Fitting an antibody to the translational repressor of a toxin-antitoxin system

This site poses a problem of mixed chemistry. On its helices, small hydrophobic side chains lie among arginines and lysines, while the neighbouring strands and loops present valines, isoleucines, a glutamate and backbone groups open to hydrogen bonding. A binder has to cover the nonpolar surface without stranding the polar groups beside it.

The target is the cytotoxic translational repressor of a toxin-antitoxin stability system, or possibly one domain of it: MNEVVYTRKAAKQLRRIQPVDSKAIRNECNKLTGMPNCSNVKALTNHEYQYRLRVGNFRVFFNFDGAICIVTIEEVKKRDERTY

The starting binder is an antibody Fv: VH: QVQLQQSGDDLVKPGASVKLSCKASGYTFTDYPMDWIKQRPGQGLEWIGRIYPGSGKTYYNEIFKGKATLTVDISSSTAYIQLSSLSSEDSAVYFCARLGDTTNFFAYWGQGTSVTVSS VL: DIQMTQSPASLSASVGETVTITCRTSGDTGYNIAWYQQKQGKSPQLLVYNADILADGVPSRFSGSGSVTQYTLKISSLQPEDFGNYYCQHNYYFKSTFGGGTKVEIK

Folding the sequences together gives this model.
């Protein structure tokens, strides 16, 4: 099982999110201890981050190093909701 | 149900070595690392190190390098800590601990083993 | 390395009071903070992780809060079983550091 850690950047982004949403996001991130066998995860190509976790209207970008058993939460962003 | 059963207390002489055990049950031993924590009488908690049973990879608090050696026996689901060149400062309770199922903090603890170093 | 300063070192309180314990860190620790309770002669027990998430089976009178470099554990309506020692912990990339502890005593 993997250790899930937050970068300072991801932590700053989570502090700007409403507390109820931030806690919900972190609860879903905790399930990433189960990488690579996780639901709602998409592997990214041609991206600075390896994976994305979807939590409602939020996207969590993370890297997974299976050799040292670490998941690093790199960014948390809200999906752009523009409709055109 | 996760259980960590530690070996019995030891009385040892200065300069000797001791090897303490932590037998795990209730989960797949190779799926989680095992950590060791020291607590001197009347004092706080001090992290010693971590071992990953599957790979044998270890990580140590710098102050315990050369003092503590972490090993495992996968066939018996048992983690070990060996303490060398014992002195009175090594007299403490030693805990093994495992991370929670979905958290990187210690949700499961052994009962502790008391080591007493006396002449 | 992150240094952790826990305060107060001890406090005395009566059953039914609310107490707070503070952990200050030398740098931004994000959500990589936990709190433990240790009763006399027992192993520590995880109370709060990720700064403010209550561990399974922990009574709701316990709560964590704080961010960046200052974190608090709050015990509302103190019960007889809550007397003991409390520790904060930071865990990040194979380094784990505990605070110095806070002893909560009956008044």
């Amino acid at each position: 099982m993997n250790e899930v850690v937050y970068t300072r950047k991801a932590a700053k982004q989570l502090r700007r999110i409403q507390p109820v949403d931030s806690k919900a996001i972190r609860n879903e991130c905790n399930k990433l201890t189960g990488m690579p066998n996780c639901s709602n995860v998409k592997a990214l190509t041609n991206h600075e981050y390896q994976y994305r976790l979807r939590v409602g209207n939020f996207r969590v970008f993370f890297n997974f190093d299976g050799a040292i058993c670490i998941v690093t939460i790199e960014e948390v962003k809200k999906r752009d909701e523009r409709t055109y | 149900q996760v259980q960590l059963q530690q070996s019995g207390d030891d009385l040892v002489k200065p300069g000797a070595s001791v090897k303490l055990s932590c037998k795990a049950s209730g989960y797949t031993f190779t799926d989680y690392p095992m950590d060791w924590i020291k607590q001197r009488p009347g004092q706080g908690l001090e992290w010693i190190g971590r071992i990953y049973p599957g790979s044998g990879k270890t990580y140590y608090n710098e102050i315990f390098k050369g003092k503590a050696t972490l090993t495992v026996d996968i066939s018996s689901s048992t983690a070990y800590i060996q303490l060398s060149s014992l002195s009175s400062e090594d007299s403490a309770v030693y805990f093994c601990a495992r991370l929670g199922d979905t958290t990187n903090f210690f949700a499961y603890w052994g009962q502790g083993t008391s080591v007493t170093v006396s002449s | 390395d992150i240094q952790m300063t826990q305060s107060p070192a001890s406090l005395s309180a009566s059953v039914g009071e609310t107490v707070t314990i503070t952990c200050r860190t030398s740098g931004d620790t994000g959500y990589n903070i936990a709190w433990y309770q240790q009763k006399q002669g027992k192993s520590p027990q995880l109370l709060v992780y990720n700064a403010d998430i209550l561990a399974d089976g922990v009574p709701s009178r316990f709560s964590g809060s704080g961010s960046v470099t200052q974190y608090t554990l709050k015990i509302s309506s103190l019960q007889p079983e809550d007397f003991g020692n409390y520790y904060c912990q930071h865990n990040y990339y194979f380094k784990s550091t505990f605070g110095g502890g806070t002893k909560v005593e009956i008044k």

Binder residues are marked HC for the heavy chain or LC for the light chain, and unmarked residues belong to the target. Numbering runs sequentially along each chain and follows no antibody scheme. All structures and binding changes here are a computational model's predictions, not observations. Each trial is built on and compared with the reference, the best design so far, which is initially the starting Fv.

Trial 1 combines HC T102→G in CDR-H3 with LC Y31→T in CDR-L1. The threonine lies against N30, and the tyrosine rests on L14 and R26. The variant ranks far worse and cannot be placed reliably on the target. Both edits remove contact surface, and either could be responsible.

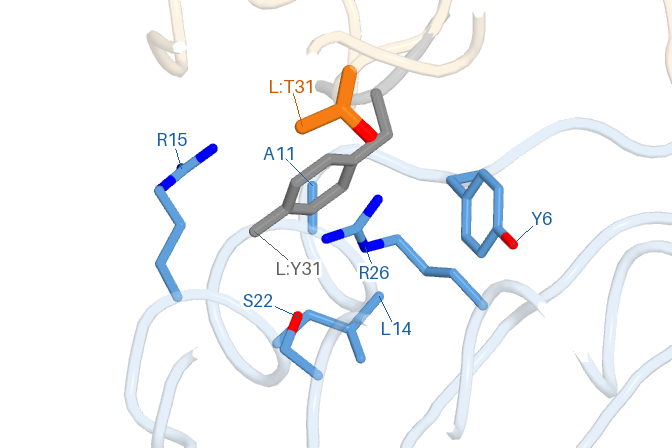
LC Y31→T laid onto the reference pose near L14 and R26, with the old side chain gray, the new one orange and target residues blue. Dashes in these pictures mark polar contacts in a single prediction; the text goes by what most predictions agree on, which may be fewer bonds.

Trial 2 is LC Y93→I in CDR-L3, where the tyrosine covers V5 and I70 and hydrogen-bonds to T72. The edit is predicted to be tolerated, with about the same rank, so the reference stays. Isoleucine retains only the V5 contact, which suggests that the reach to I70 and T72 is dispensable in this background.

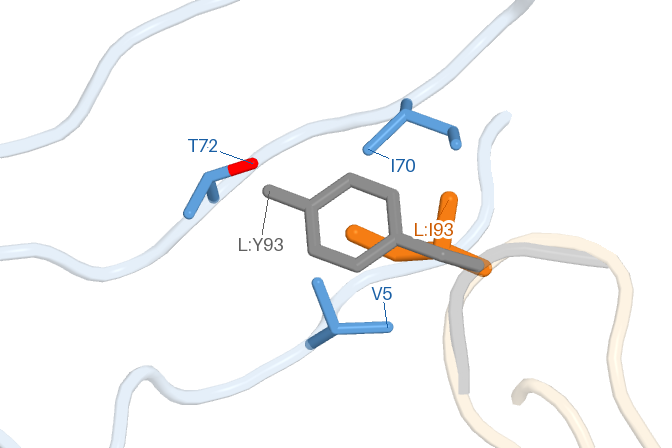
LC Y93→I with V5, I70 and T72.

Trial 3 makes LC Y92→R, replacing a tyrosine that only grazes E3 and Y6. Predicted affinity falls, and no dependable pose emerges. Such light contacts do not explain the loss, though the ring may help support CDR-L3.

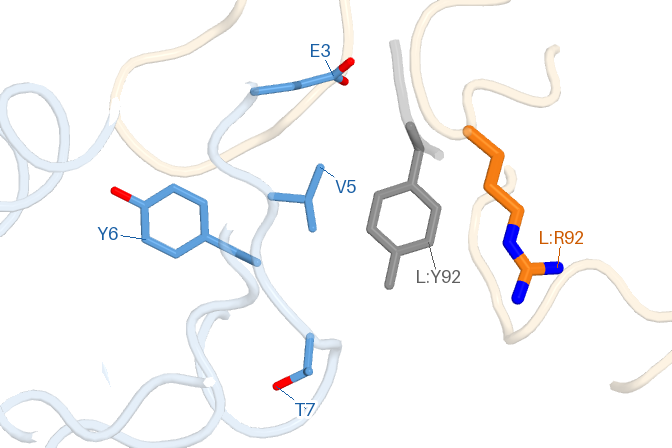
LC Y92→R with E3, V5, Y6 and T7.

Trial 4 pairs HC Y59→F, at a CDR-H2 residue that brushes I68, with LC Y31→R, at the ring on L14 and R26. The pair is far inferior by the score, and its placement is uncertain. An arginine facing a leucine and another arginine is a plausible cause, although the loss of the HC hydroxyl is not tested separately.

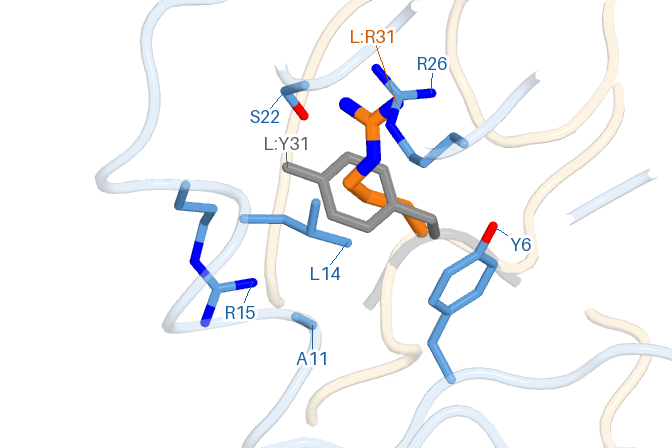
LC Y31→R laid onto the reference pose near L14, R15 and R26.

Trial 5 brings together HC K57→R and LC Y31→F. The CDR-H2 lysine has no lasting contact with the target, while the tyrosine sits on L14 and R26. This design ranks better and becomes the reference, carrying both edits forward. LC F31 keeps the tyrosine's partners and adds A11, HC R57 just reaches A67 and I68, and HC N104 gains a hydrogen bond to the backbone of N2. A ring without a hydroxyl may settle more comfortably into this nonpolar patch, but the credit belongs to the pair.

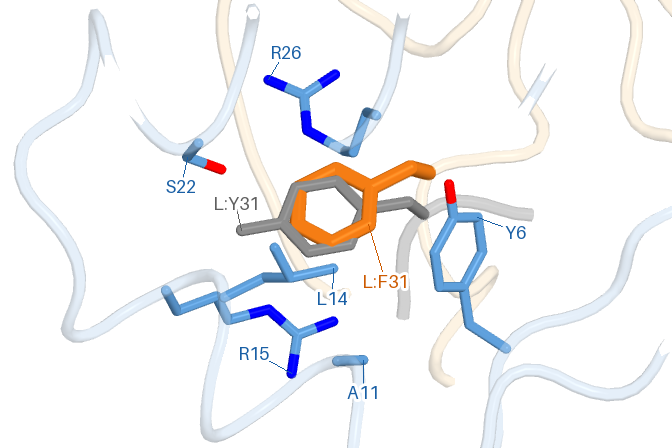
LC Y31→F with A11, L14 and R26.

Trial 6 tests LC F31→Q with LC F94→V. The first ring covers A11, L14 and R26; the second, in CDR-L3, lies on E3 and I70 while its backbone hydrogen-bonds to E3. Predicted affinity falls steeply, and the model settles on no convincing arrangement. Giving up aromatic cover on both the helices and the strands is the likely cost.

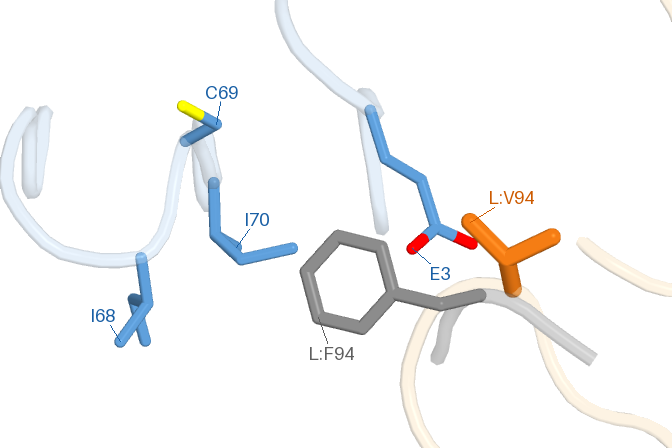
LC F94→V with E3, I68, C69 and I70.

In trial 7 the edits are HC D101→L and LC D52→K. The HC aspartate skims M1 and T33, whereas the LC aspartate, in CDR-L2, forms a salt bridge with R26 and a backbone hydrogen bond with K23. The combination is predicted to be severely damaging and yields no trustworthy pose. Replacing a salt-bridge partner with a positive charge beside two basic residues should be unfavorable, though the leucine may also contribute.

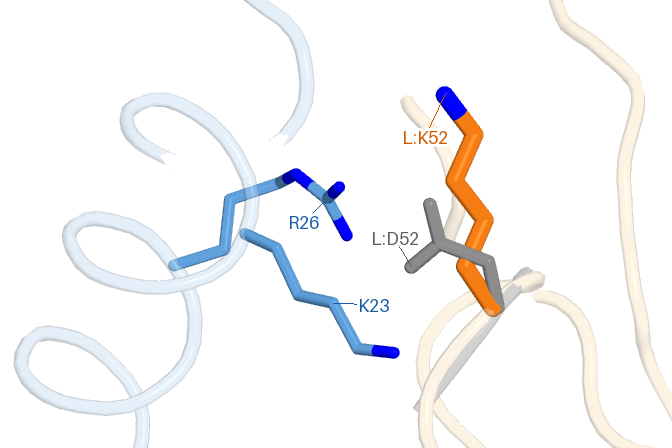
LC D52→K laid onto the reference pose beside K23 and R26.

Trial 8 is LC Y93→F alone. In the current reference, this tyrosine contacts V5 and I70 and hydrogen-bonds to E3 through its backbone. The variant ranks worse. Phenylalanine preserves all of those contacts and LC Y92 comes to rest on V5, but HC N104 loses its bond to N2. A small shift across the strands may be involved, since the local contacts offer no explanation.

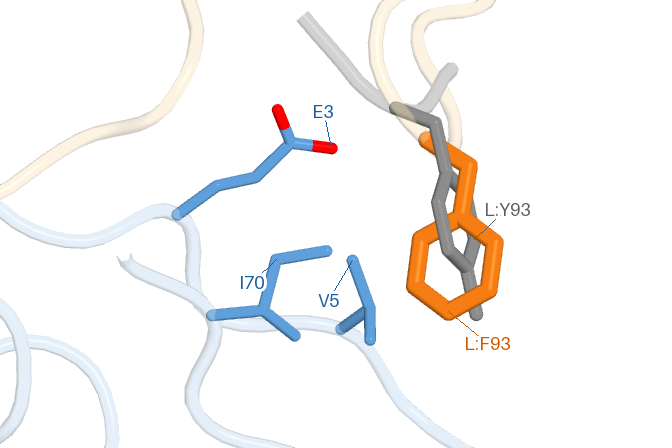
LC Y93→F with E3, V5 and I70.

Trial 9 joins HC T102→D to LC Y93→F. The threonine now only brushes N30 and T33, and the tyrosine meets E3, V5 and I70 as before. The result is inferior by the score. HC D102 lies against N30, LC F93 keeps the tyrosine's contacts, LC F31 reaches R15 and LC Y92 meets V5, while the HC N104 bond to N2 disappears again. The phenylalanine edit ranks worse by itself, and the aspartate evidently does not rescue it.

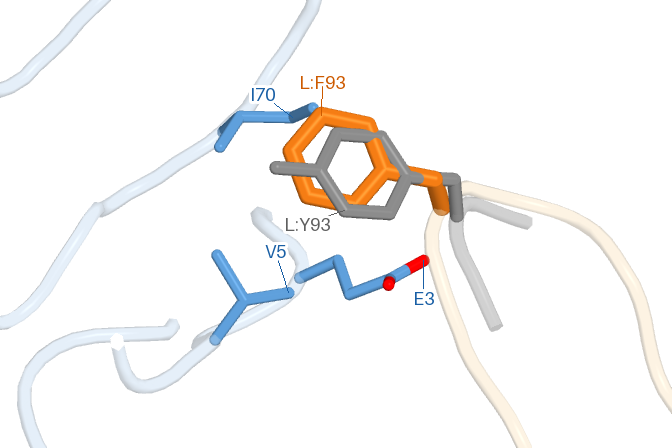
LC Y93→F, from the paired variant, with E3, V5 and I70.

Trial 10 couples LC N50→D with LC F94→L. The CDR-L2 asparagine hydrogen-bonds to N30 and, through its backbone, to R26; the phenylalanine lies on E3 and I70, with its backbone bond to E3. The design ranks far worse, and its binding mode is unresolved. An acid might seem suited to this basic helix, but aspartate lacks the amide's hydrogen-bond donor, and leucine lacks the flat ring. Either difference could matter.

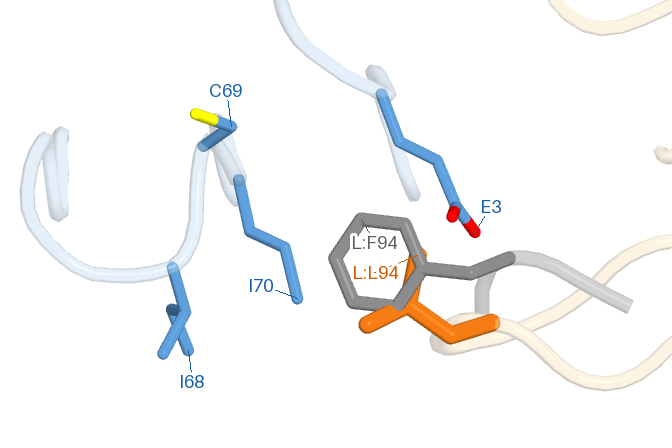
LC F94→L with E3, I68, C69 and I70.

Trial 11 makes LC G30→E in CDR-L1, where the glycine comes lightly against Y6, A11 and R15. Predicted affinity falls sharply, with no reliable pose to inspect. Despite the nearby positive charge, there may be no room for glutamate, or the loop may need a backbone conformation that favors glycine.

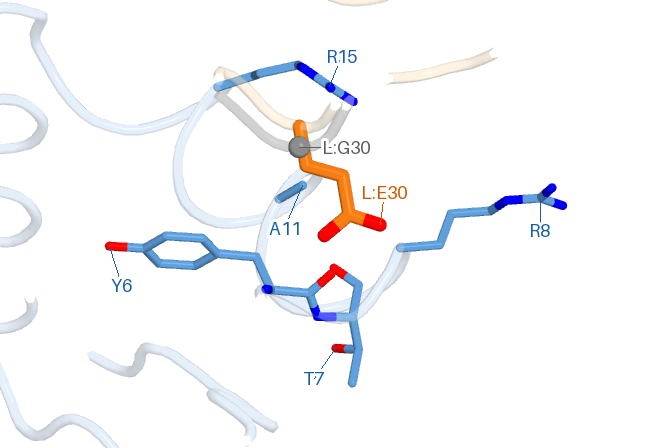
LC G30→E laid onto the reference pose near Y6, R8, A11 and R15.

Trial 12 combines HC T102→N with LC F94→H. The threonine grazes N30 and T33, and the phenylalanine covers E3 and I70, bonding to E3 through its backbone. The pair is predicted to be advantageous, and both edits enter the reference. HC N102 sits more fully against N30. LC H94 keeps the backbone bond, contacts C69 and I70, and hydrogen-bonds to the backbone of I68, while HC R57 gains a bond to the backbone of A67. Histidine plausibly suits this loop by offering both a flat ring and a polar nitrogen, though its share of the gain is unknown.

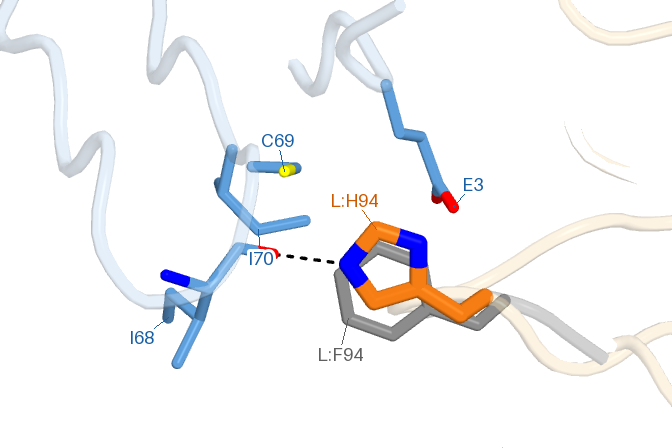
LC F94→H with E3, I68, C69 and I70.

Trial 13 introduces HC Y32→E, at a CDR-H1 ring resting on M1, and HC N102→W, at the asparagine against N30. The variant is far inferior by the score. It also adopts a different pose, in which HC E32 makes a salt bridge with R26 and a hydrogen bond with N30, and HC W102 contacts Y6, A11, L14 and S22. The tryptophan thus occupies much of the patch that LC F31 covers in the reference. These attractive new contacts apparently fail to repay the loss of the original arrangement.

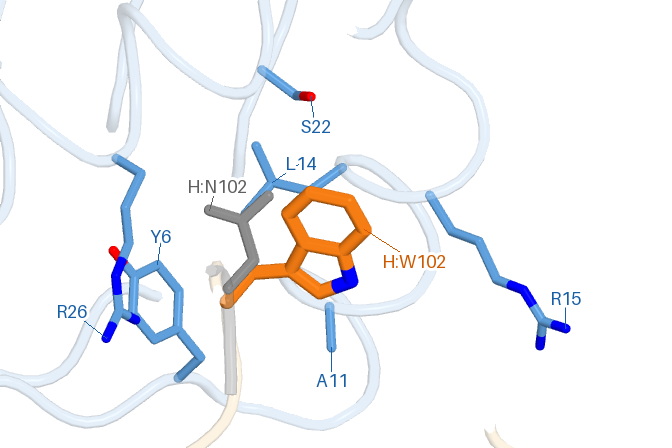
HC N102→W near Y6, A11, L14 and S22, with the old binder laid onto the new pose.

Trial 14 makes HC P33→V and LC F31→I. The proline lies on M1, and the phenylalanine on A11, L14 and R26. Predicted affinity falls a long way. The valine finds no stable partner, and the isoleucine touches Y6 and R26 but leaves A11 and L14. HC L99 also loses M1, LC D28 its salt bridge with R15, and LC D52 its bond to K23. New contacts from HC Y52 to C69, HC N102 to N30 and LC D28 to R8 do not compensate. The fit seems to loosen around both M1 and the helices.

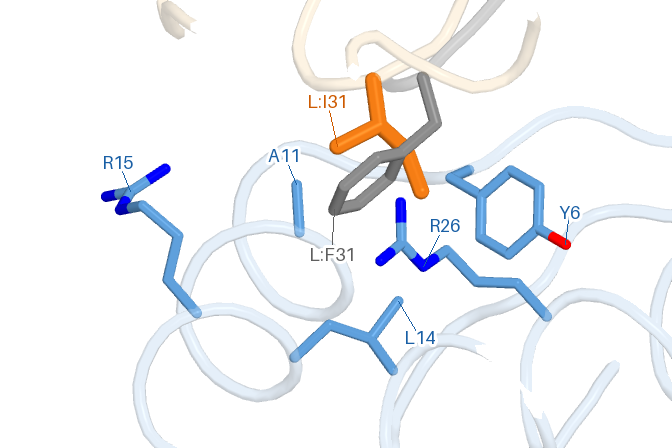
LC F31→I with Y6, A11, L14, R15 and R26.

Trial 15 is LC N91→V, at a CDR-L3 asparagine that makes only glancing contact with E3. It ranks better and becomes the reference. Valine sits against E3, HC Y52 contacts C69 and hydrogen-bonds to the backbone of M1, and LC F31 extends to Y6, although LC N50 loses its bond to N30. The gain belongs to this single edit, perhaps because a compact branched side chain seats the loop better than an amide with no bond to the target.

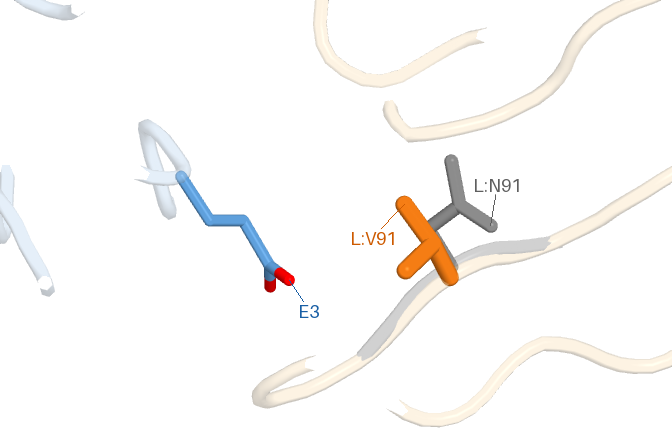
LC N91→V with E3.

That design is the overall best. It carries HC K57→R and T102→N with LC Y31→F, N91→V and F94→H, ranks far better than the start, and has a confidently predicted interface.

Its sequence is: VH: QVQLQQSGDDLVKPGASVKLSCKASGYTFTDYPMDWIKQRPGQGLEWIGRIYPGSGRTYYNEIFKGKATLTVDISSSTAYIQLSSLSSEDSAVYFCARLGDNTNFFAYWGQGTSVTVSS VL: DIQMTQSPASLSASVGETVTITCRTSGDTGFNIAWYQQKQGKSPQLLVYNADILADGVPSRFSGSGSVTQYTLKISSLQPEDFGNYYCQHVYYHKSTFGGGTKVEIK

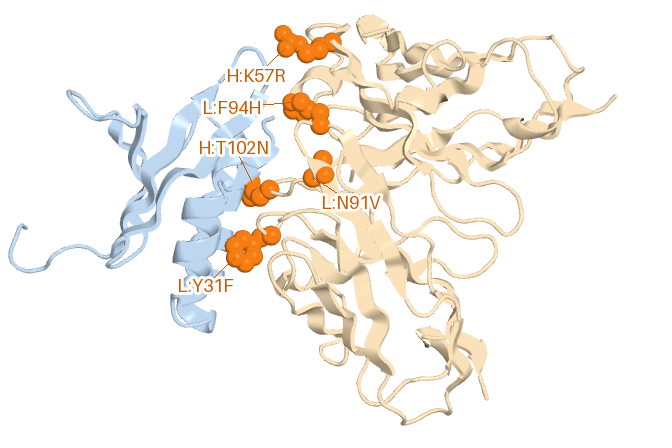
The final complex, with the target pale blue, the binder pale orange and side chains that differ from the start as orange spheres.

On the helices, the predictions favor an aromatic ring at LC 31, covering Y6, A11, L14 and R26, with acids at LC 28 and LC 52 to meet R15 and R26. Designs with threonine, arginine, glutamine or isoleucine at LC 31 all rank far worse, although each carries a second edit. LC 30 is best left as glycine, and the favored designs keep a neutral amide at LC 50.

Along the strands and loops, the predictions favor valine at LC 91, tyrosines at LC 92 and LC 93, and a ring at LC 94, where histidine can bond to the backbone of I68. HC R57 and HC N104 likewise bond to the target's backbone, HC Y32, P33 and L99 surround M1, and a modest polar side chain at HC 102 meets N30 and K31. The changes to be wary of are trading those rings for aliphatic side chains, placing positive charge near R26, adding bulk at HC 102, and introducing an acid merely because an arginine is nearby.